Reshaping a minibinder for a Nocardioides convexus protein

The surface our binder covers is made mostly of beta strands and neighbouring loops, mixing hydrophobic side chains with polar and charged ones. It belongs to an unannotated protein from Nocardioides convexus, possibly just one domain of it. The binder has 65 residues. All structures and binding outcomes here come from computer prediction, not measurement.

Target: MEGTSFPVTFMSRARPQTVLKLRDKATGREFYVVNMHVSAGHDPRNTATRIAGHNTAVAKANELMATGLPVFMTGDMNDRAAFFCRVLPPTGMVAAVGGSTSGGCAPPARMPVDWVVGSPQVAFRDYWLDESATARRISDHFFVSATADVPADPATQQ

Starting binder: GILRLKINLETYIEPKTEDEESDDEDDLPYDVDLPKFTDLDNPNDSAIIDQRYGGVVVRVKVIVN

The two are predicted to dock like this:
Amino acid sequence: MEGTSFPVTFMSRARPQTVLKLRDKATGREFYVVNMHVSAGHDPRNTATRIAGHNTAVAKANELMATGLPVFMTGDMNDRAAFFCRVLPPTGMVAAVGGSTSGGCAPPARMPVDWVVGSPQVAFRDYWLDESATARRISDHFFVSATADVPADPATQQ
Amino acid sequence: GILRLKINLETYIEPKTEDEESDDEDDLPYDVDLPKFTDLDNPNDSAIIDQRYGGVVVRVKVIVN
């Protein structure tokens, strides 16, 4: 089994979030994907639960990045600038949508609550947010797409 | 070599099954659909991870290039 899970509280119940280790056969390179759905809601209880979920995501991402493999974190994080500033500085991860954490926290001018972020060696390009897809899906979320390039690993010279 | 991925993420409301309905959040189904395979070998191979909670799906699709 290449997939595992870890709990995040969602509406007073523990809900498993996914960790999957994938392998690109052409290069032999492995990488992790962490896909999540954390709590919505603007009341203090749900906000505290969402923050705890984001902090759990930080801990998991740091654990996985310690392996040296690329790590992607994806999902509905139910926050915009608050997610960026809570999660990216303590992990060193970069967001496909843009922004910077050098010198503090500078999120991009616009961002959805649906995030694609990657460990520091990841270079994102061709970020695309499609607002039209939500109407066809009866959803207030967007379709997000990005290309990720991870340079050759100097240790393996692959 | 260089690892190149396309990552597609989408969150949507899944239509209810024709025979199933629940009004209690404590009874909502919770599933994690793992991909059928973890080795990806060309642009036509992809891994799909679905995070289901009740009627909401958070789907990520990872494609190697």
């Amino acid at each position: 089994m290449e997939g595992t899970s870890f709990p995040v509280t969602f509406m007073s119940r523990a809900r498993p979030q996914t960790v999957l280790k994938l392998r690109d056969k052409a290069t032999g390179r492995e990488f992790y994907v962490v896909n999540m759905h954390v709590s919505a809601g603007h009341d203090p209880r749900n906000t505290a639960t969402r923050i705890a979920g984001h902090n759990t995501a930080v801990a998991k991402a740091n654990e996985l990045m310690a392996t040296g493999l690329p790590v992607f974190m994806t999902g509905d994080m139910n926050d915009r600038a608050a997610f960026f500033c809570r999660v990216l500085p303590p992990t060193g991860m970069v967001a496909a949508v843009g922004g910077s954490t050098s010198g503090g926290c500078a999120p991009p001018a616009r961002m959805p609550v649906d995030w694609v972020v990657g460990s520091p060696q990841v270079a994102f390009r061709d970020y695309w947010l499609d607002e039209s897809a939500t109407a066809r899906r009866i959803s207030d979320h967007f379709f997000v797409s990005a290309t990720a390039d991870v340079p050759a690993d100097p240790a393996t010279q692959q | 070599g260089i690892l190149r991925l396309k990552i597609n993420l989408e969150t949507y409301i899944e239509p209810k099954t024709e025979d199933e309905e629940s009004d209690d959040e404590d009874d909502l189904p919770y599933d994690v659909d793992l991909p059928k395979f973890t080795d990806l070998d060309n642009p036509n191979d992809s891994a799909i991870i679905d995070q289901r909670y009740g009627g909401v799906v958070v789907r990520v699709k990872v494609i190697v290039n």

Each round mutates the binder and compares the result with the baseline, the best design so far. The contacts named for a binder residue are always on the target.

We begin with Thr11 to Ile and Val58 to Pro. Thr11, in the binder's first strand, hydrogen-bonds to Asp114; Val58, in its fourth, rests against His37 and Gly75. Does this pair improve predicted binding? No, it makes it far worse. Ile11 gains a backbone bond to Phe142 but has no hydroxyl for Asp114, and Pro58 loses Gly75. Proline suits strands poorly, though either mutation could be responsible.

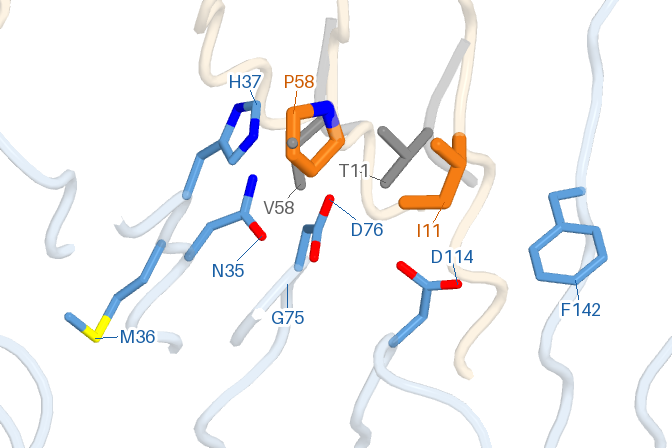
Thr11 to Ile and Val58 to Pro near target Asp114, Phe142, His37 and Gly75, with old side chains gray, new ones orange and target residues blue. These views use one predicted model apiece and draw its polar contacts as dashes; the discussion ignores those that don't recur across predictions.

Next come Tyr53 to Asp and Val64 to Leu. Third-strand Tyr53 touches Phe10 and hydrogen-bonds to Arg15, while fourth-strand Val64 contacts Asp24. Which is predicted to bind more tightly, variant or baseline? The variant, which becomes our baseline. Asp53 forms a salt bridge with Arg15 and adds His37; Leu64 stays against Asp24. Charge pairing may help, but its share cannot be separated from the leucine's.

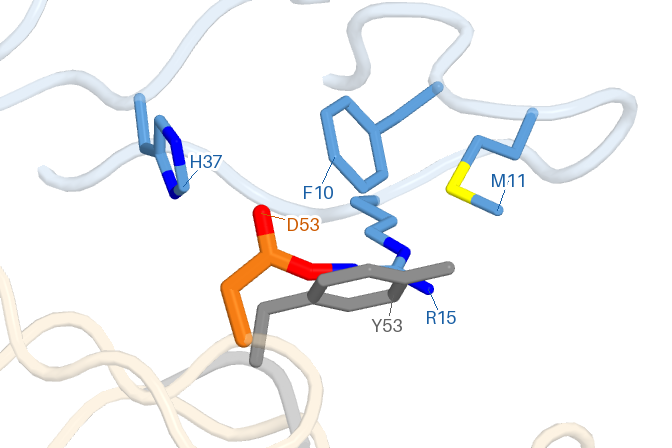
Tyr53 to Asp beside target Phe10, Arg15 and His37.

Now take Ile2 to Leu, Arg4 to Met and Leu5 to Thr. Loop residue Ile2 only grazes the target. In the first strand, Arg4 pairs with Asp149 and Leu5 nestles against Phe31 and Phe72. Are these a help, a hindrance or neither? A large hindrance, by prediction. Met4 loses the salt bridge, and Thr5 leaves the phenylalanines, its backbone bond moving from Ala148 to Val150. The strand appears to slip, perhaps for want of a hydrophobic anchor.

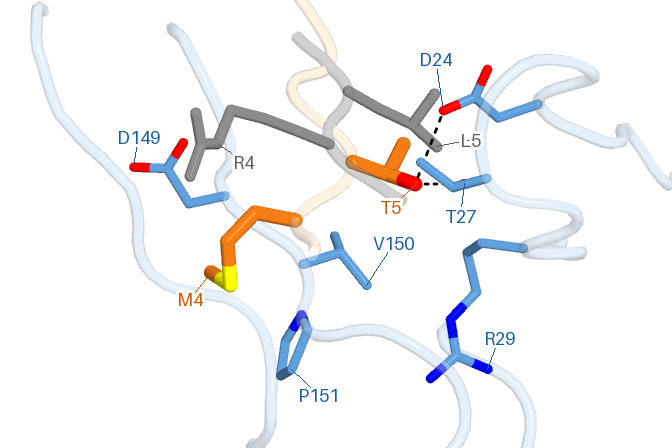
Leu5 to Thr and Arg4 to Met near target Asp24, Asp149 and Val150, with the old binder laid onto the new pose.

Suppose we can afford only variants expected to bind better. Do Tyr12 to Val and Gly54 to Leu qualify, when neither first-strand Tyr12 nor loop residue Gly54 holds a steady contact? They don't; predicted binding falls. Val12 brushes Asp140 and His141, Leu54 reaches Arg15 and His37, and the binder shifts. The loop may need glycine's flexibility, but the contacts do not settle this.

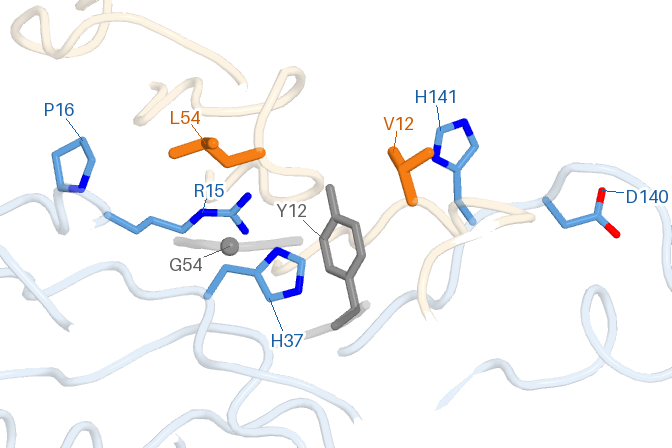
Gly54 to Leu and Tyr12 to Val near target Arg15, His37 and His141, with the old binder laid onto the new pose.

Consider Glu10 to Tyr, Gln51 to Glu and Val58 to Ala. First-strand Glu10 lies on Phe143, third-strand Gln51 bonds to Pro16's backbone, and Val58 touches His37 and Gly75. Is modelled binding enhanced? No, it is diminished. Glu51 gains hydrogen bonds to Thr18 and His37, but Tyr10 hardly reaches Phe143 and Ala58 loses Gly75. The lost packing may outweigh the new bonds.

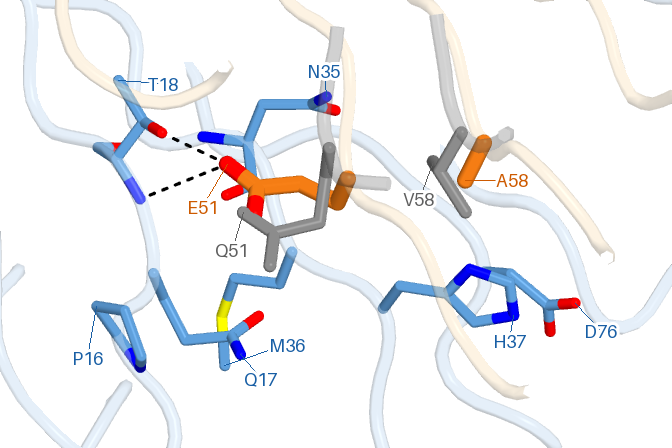
Gln51 to Glu and Val58 to Ala near target Pro16, Thr18 and His37.

In the first strand, Ile7 sits against Phe72 and Val116, and Asn8 hydrogen-bonds to Ser145; in a loop, Asp41 touches Lys25. Do Ile7 to Lys, Asn8 to Ser and Asp41 to Glu improve predicted binding? No, it becomes far worse. The binder finds no reliable placement, so new contacts cannot be read. Lysine's charge in a hydrophobic site is the likeliest cause.

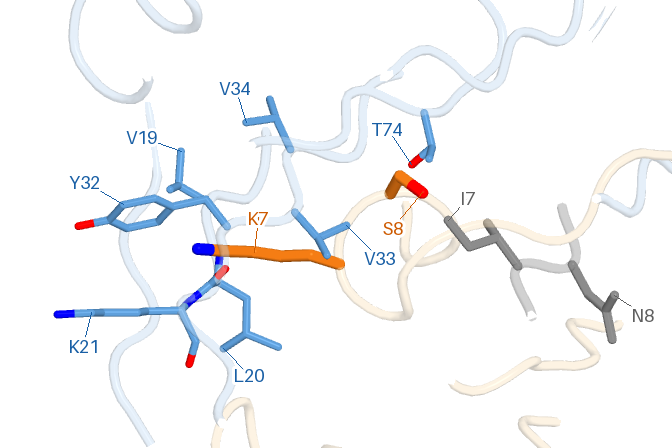
Ile7 to Lys and Asn8 to Ser, with the variant laid onto the earlier pose and target Val19, Val33 and Thr74 drawn.

This round combines Asp53 to Tyr, Val56 to Ile and Val58 to Thr. Asp53 pairs with Arg15, both fourth-strand valines touch His37, and Val58 also meets Gly75. Which should bind more tightly, variant or baseline? Neither; the predictions look equivalent, so the baseline stays. Tyr53 gives up the salt bridge, Ile56 keeps His37, and Thr58 keeps Gly75 while hydrogen-bonding to His37. Either the bridge matters little or the other mutations compensate.

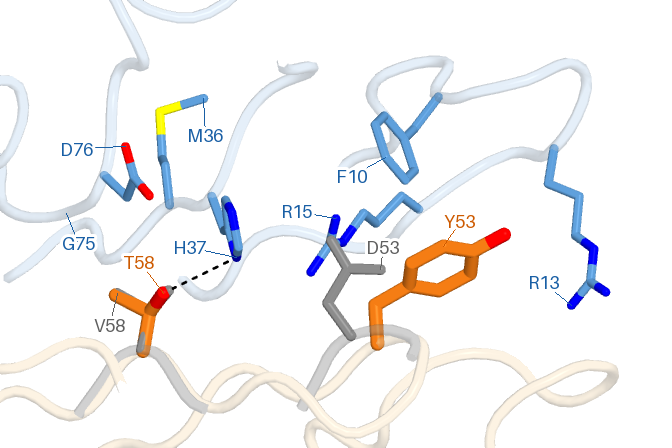
Val58 to Thr and Asp53 to Tyr near target Arg15, His37 and Gly75.

What is your verdict on Arg4 to Tyr, Leu5 to Met and Leu9 to Glu? Arg4 pairs with Asp149, Leu5 meets Phe31 and Phe72, and Leu9, further along that strand, fits against Gly75, Asp114, Trp115 and Val116. The prediction is a severe hindrance, with no dependable docking position. Glu9 would put a negative charge in a largely hydrophobic site beside Asp114, a plausible but unisolated cause.

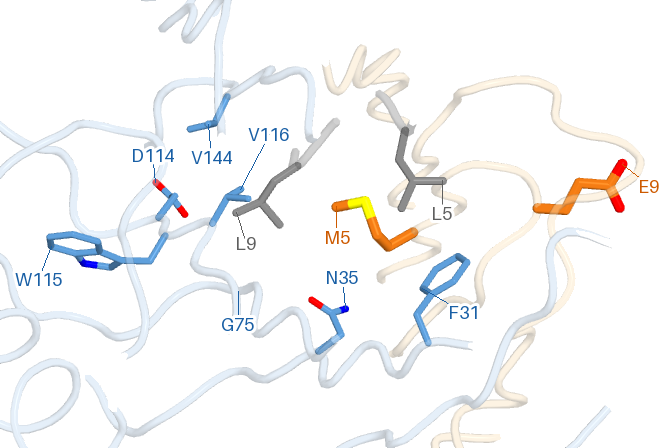
Leu5 to Met and Leu9 to Glu near target Phe31, Asp114 and Trp115, with the variant laid onto the earlier pose.

In the fourth strand, Val56 touches His37, and Val60 touches Asn35 and Thr74. Do Val56 to Thr and Val60 to Ala earn a place in our budget? They don't; computed binding is flat. Thr56, shaped like valine, retains His37. Ala60 keeps Asn35 but loses Thr74, suggesting that contact is dispensable.

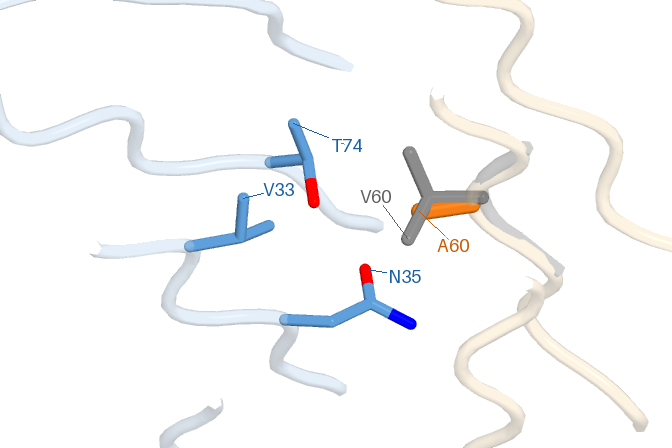
Val60 to Ala beside target Val33, Asn35 and Thr74.

Loop residue Asp39 forms a salt bridge with Arg23, and Leu40 makes backbone bonds to Arg23 and Lys25. Is predicted binding enhanced by Asp39 to Glu and Leu40 to Phe? No, it is essentially unaltered. Those interactions survive, and Phe40 adds packing against Leu22, Asp24 and Phe31. The preserved bonds may matter more here than added bulk.

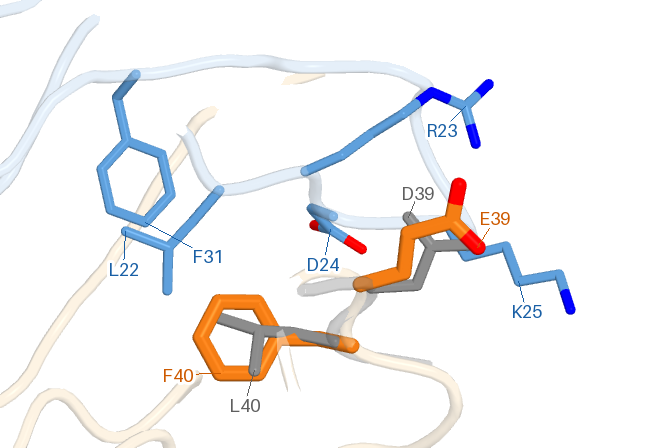
Leu40 to Phe and Asp39 to Glu near target Leu22, Arg23, Lys25 and Phe31.

Now try Asn8 to Glu, Phe37 to Ser and Val58 to Thr. Asn8 bonds to Ser145, the binder's loop residue Phe37 grazes Leu22, and Val58 meets His37 and Gly75. Do they improve predicted binding? Yes, and all three enter the baseline. Glu8 lies against Phe143, Ser37 brushes Met1, and Thr58 keeps Gly75 and its backbone bond to Asn35. The binder's Thr38 also gains Leu20. These contacts do not clearly explain the gain, and Thr58 has already appeared in a neutral variant.

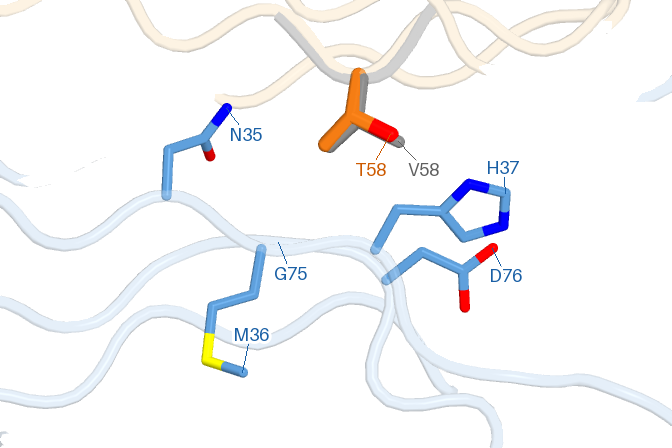
Val58 to Thr beside target Asn35, His37 and Gly75.

Next are Glu10 to Ala, Ile48 to Thr and Arg59 to Glu. Glu10 rests on Phe143, while Ile48 and Arg59, in the third and fourth strands, have no lasting contact. Does variant or baseline have the higher predicted affinity? Neither; they look alike. Ala10 only skims Phe143 and its neighbours, and the others remain unengaged, so these side chains seem peripheral.

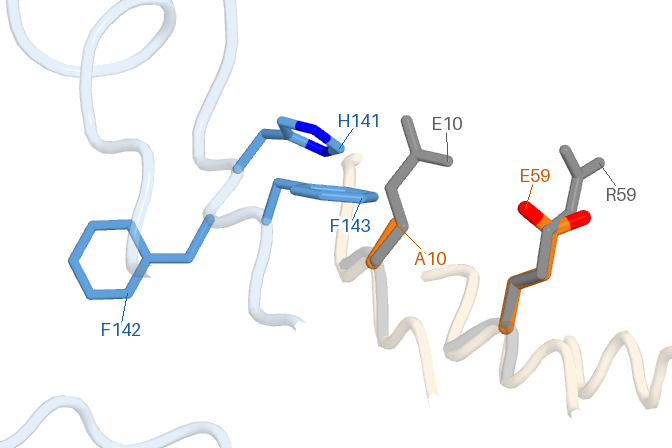
Glu10 to Ala and Arg59 to Glu, with target His141, Phe142 and Phe143 drawn.

Pair Glu10 to Ala with Glu21 to Lys, changing the residue on Phe143 and a loop residue with no steady partner. Help, hindrance or neither? Neither, in the prediction. Ala10 again makes only glancing contact, and Lys21 finds no partner, probably why reversing its charge matters little.

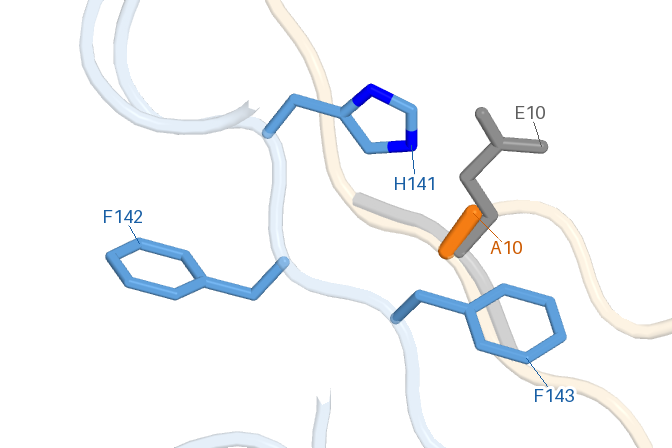
Glu10 to Ala near target His141, Phe142 and Phe143.

What about Glu10 to Ala with Asp41 to Asn, where the old residues touch Phe143 and Lys25 respectively: worth paying for? No; expected binding stays level. Ala10 just grazes Phe142 and Asn41 just grazes Lys25, suggesting neither acidic side chain is essential.

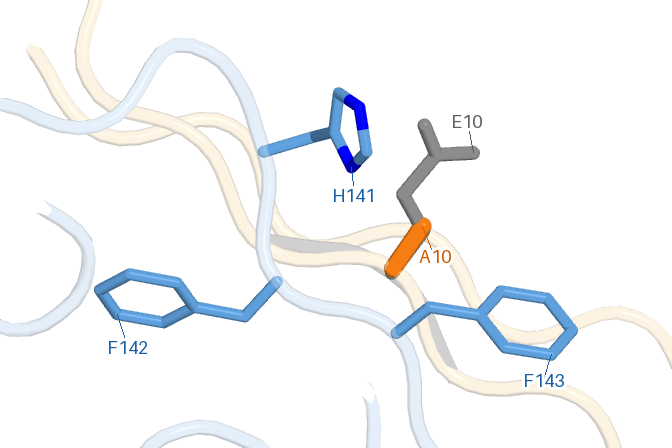
Glu10 to Ala beside target Phe142 and Phe143.

With Glu10 on Phe143 and Val56 on His37, is modelled binding enhanced by Glu10 to Ala and Val56 to Ile? No, it is much the same. Both contacts persist, and the binder's Asp27 gains a salt bridge with Arg13. Position 56 seems content with any of the beta-branched side chains.

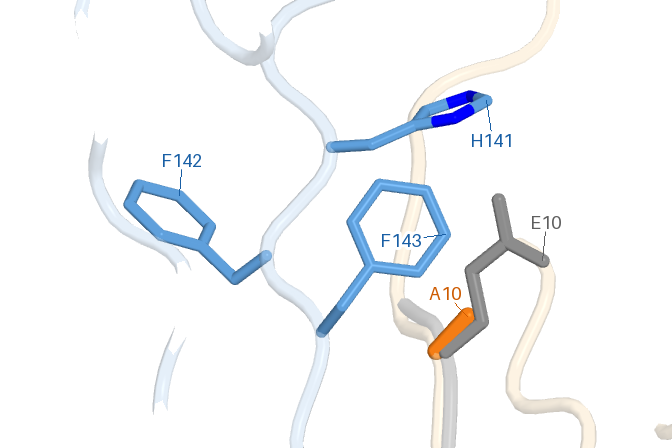
Glu10 to Ala shown with target His141, Phe142 and Phe143.

In the first strand, Leu3 lies against Arg29, Phe31 and Val150, and Leu5 against Phe31 and Phe72. Do Leu3 to Val and Leu5 to Arg improve predicted binding? No, they make it far worse. Val3 loses that packing, touching Ala152 instead. Arg5 forms a salt bridge with Asp24 but remains beside the phenylalanines. The bridge probably cannot repay lost packing and a charge in hydrophobic surroundings.

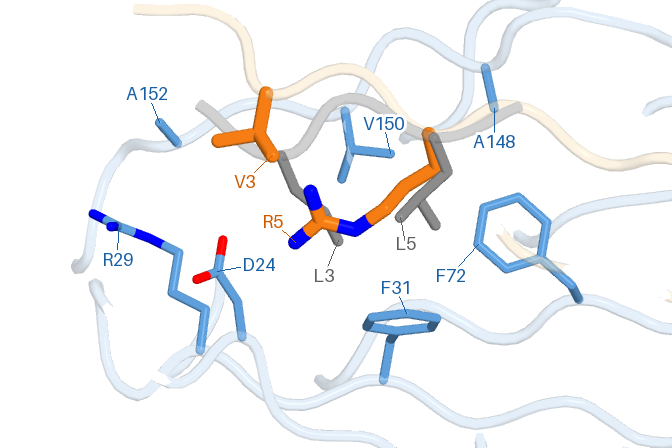
Leu3 to Val and Leu5 to Arg near target Asp24, Phe31, Phe72 and Val150.

Take Arg4 to His, Glu8 to Gln and Leu28 to Met. Arg4 pairs with Asp149 but sits near the like-charged Arg125; Glu8 touches Phe143; loop residue Leu28 grazes Met11 and Arg15. Which is predicted to hold more tightly, variant or baseline? Neither. His4 hydrogen-bonds to Asp149, Gln8 keeps Phe143, and Met28 remains marginal. Charge seems optional at positions 4 and 8.

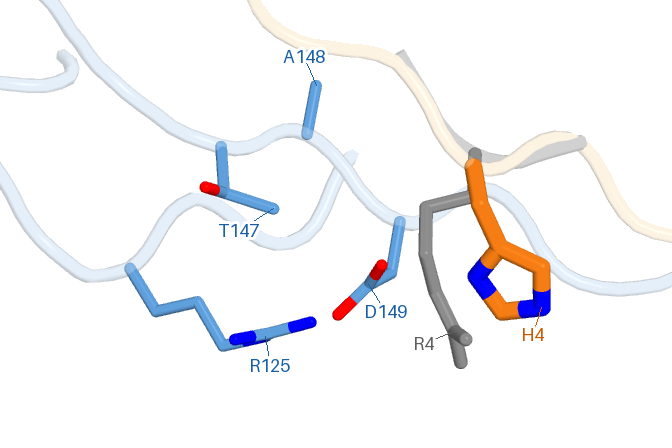
Arg4 to His near target Arg125 and Asp149.

How would you judge Leu9 to Arg and Leu34 to Gly? Leu9 fits against Gly75, Asp114, Trp115 and Val116, and loop residue Leu34 touches Met1. They are a predicted hindrance. Arg9 forms a salt bridge with Asp114 and bonds to Asn35, but loses Trp115 and Val116, while the binder's Thr11 loses its bond to Asp114. Gly34 scarcely reaches Met1. Polar gains apparently fail to replace hydrophobic packing, though the glycine may contribute.

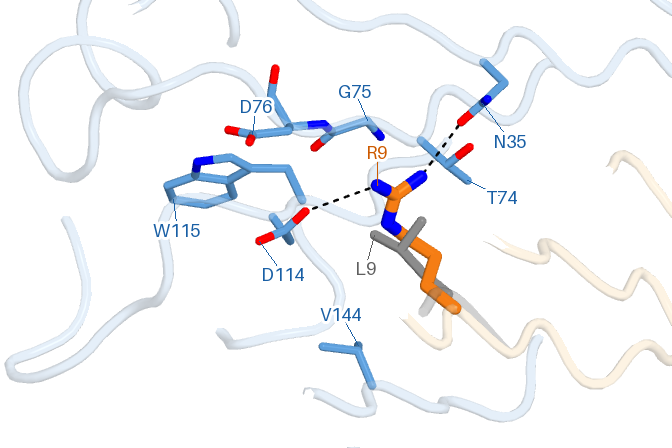
Leu9 to Arg near target Asn35, Asp114 and Trp115.

The best design carries Asn8 to Glu, Phe37 to Ser, Tyr53 to Asp, Val58 to Thr and Val64 to Leu. It is predicted to bind far better than the start, with a confidently modelled interface.

Final binder: GILRLKIELETYIEPKTEDEESDDEDDLPYDVDLPKSTDLDNPNDSAIIDQRDGGVVTRVKVILN

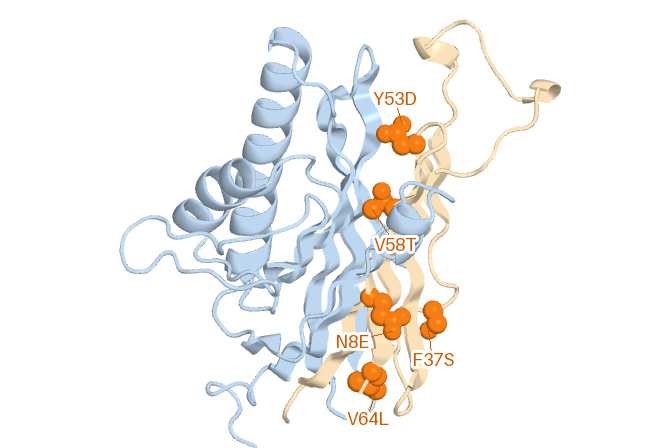
The final complex, with the target pale blue, the binder pale orange and side chains that differ from the start as orange spheres.

What does this target want? The predictions favor a first binder strand paired, backbone to backbone, with the target from Phe142 to Val150. Its Leu3, Leu5, Ile7 and Leu9 supply hydrophobic side chains for the target's Phe31, Phe72, Trp115 and Val116, and its Thr11 offers a hydroxyl to Asp114. Every variant altering these positions fares worse, although always alongside other mutations.

Elsewhere, the favored design keeps backbone bonds from binder positions 38 and 40 to the target's Arg23 and Lys25, and a beta-branched residue at 58 against the target's Gly75. Asp53 complements the target's Arg15, though its benefit is unproven. Binder positions 10, 56 and 60 tolerate some substitution. The predictions argue against charges at 5, 7 and 9, even when a salt bridge forms, and suggest caution over shrinking the leucines, replacing Gly54, or putting proline or alanine at 58.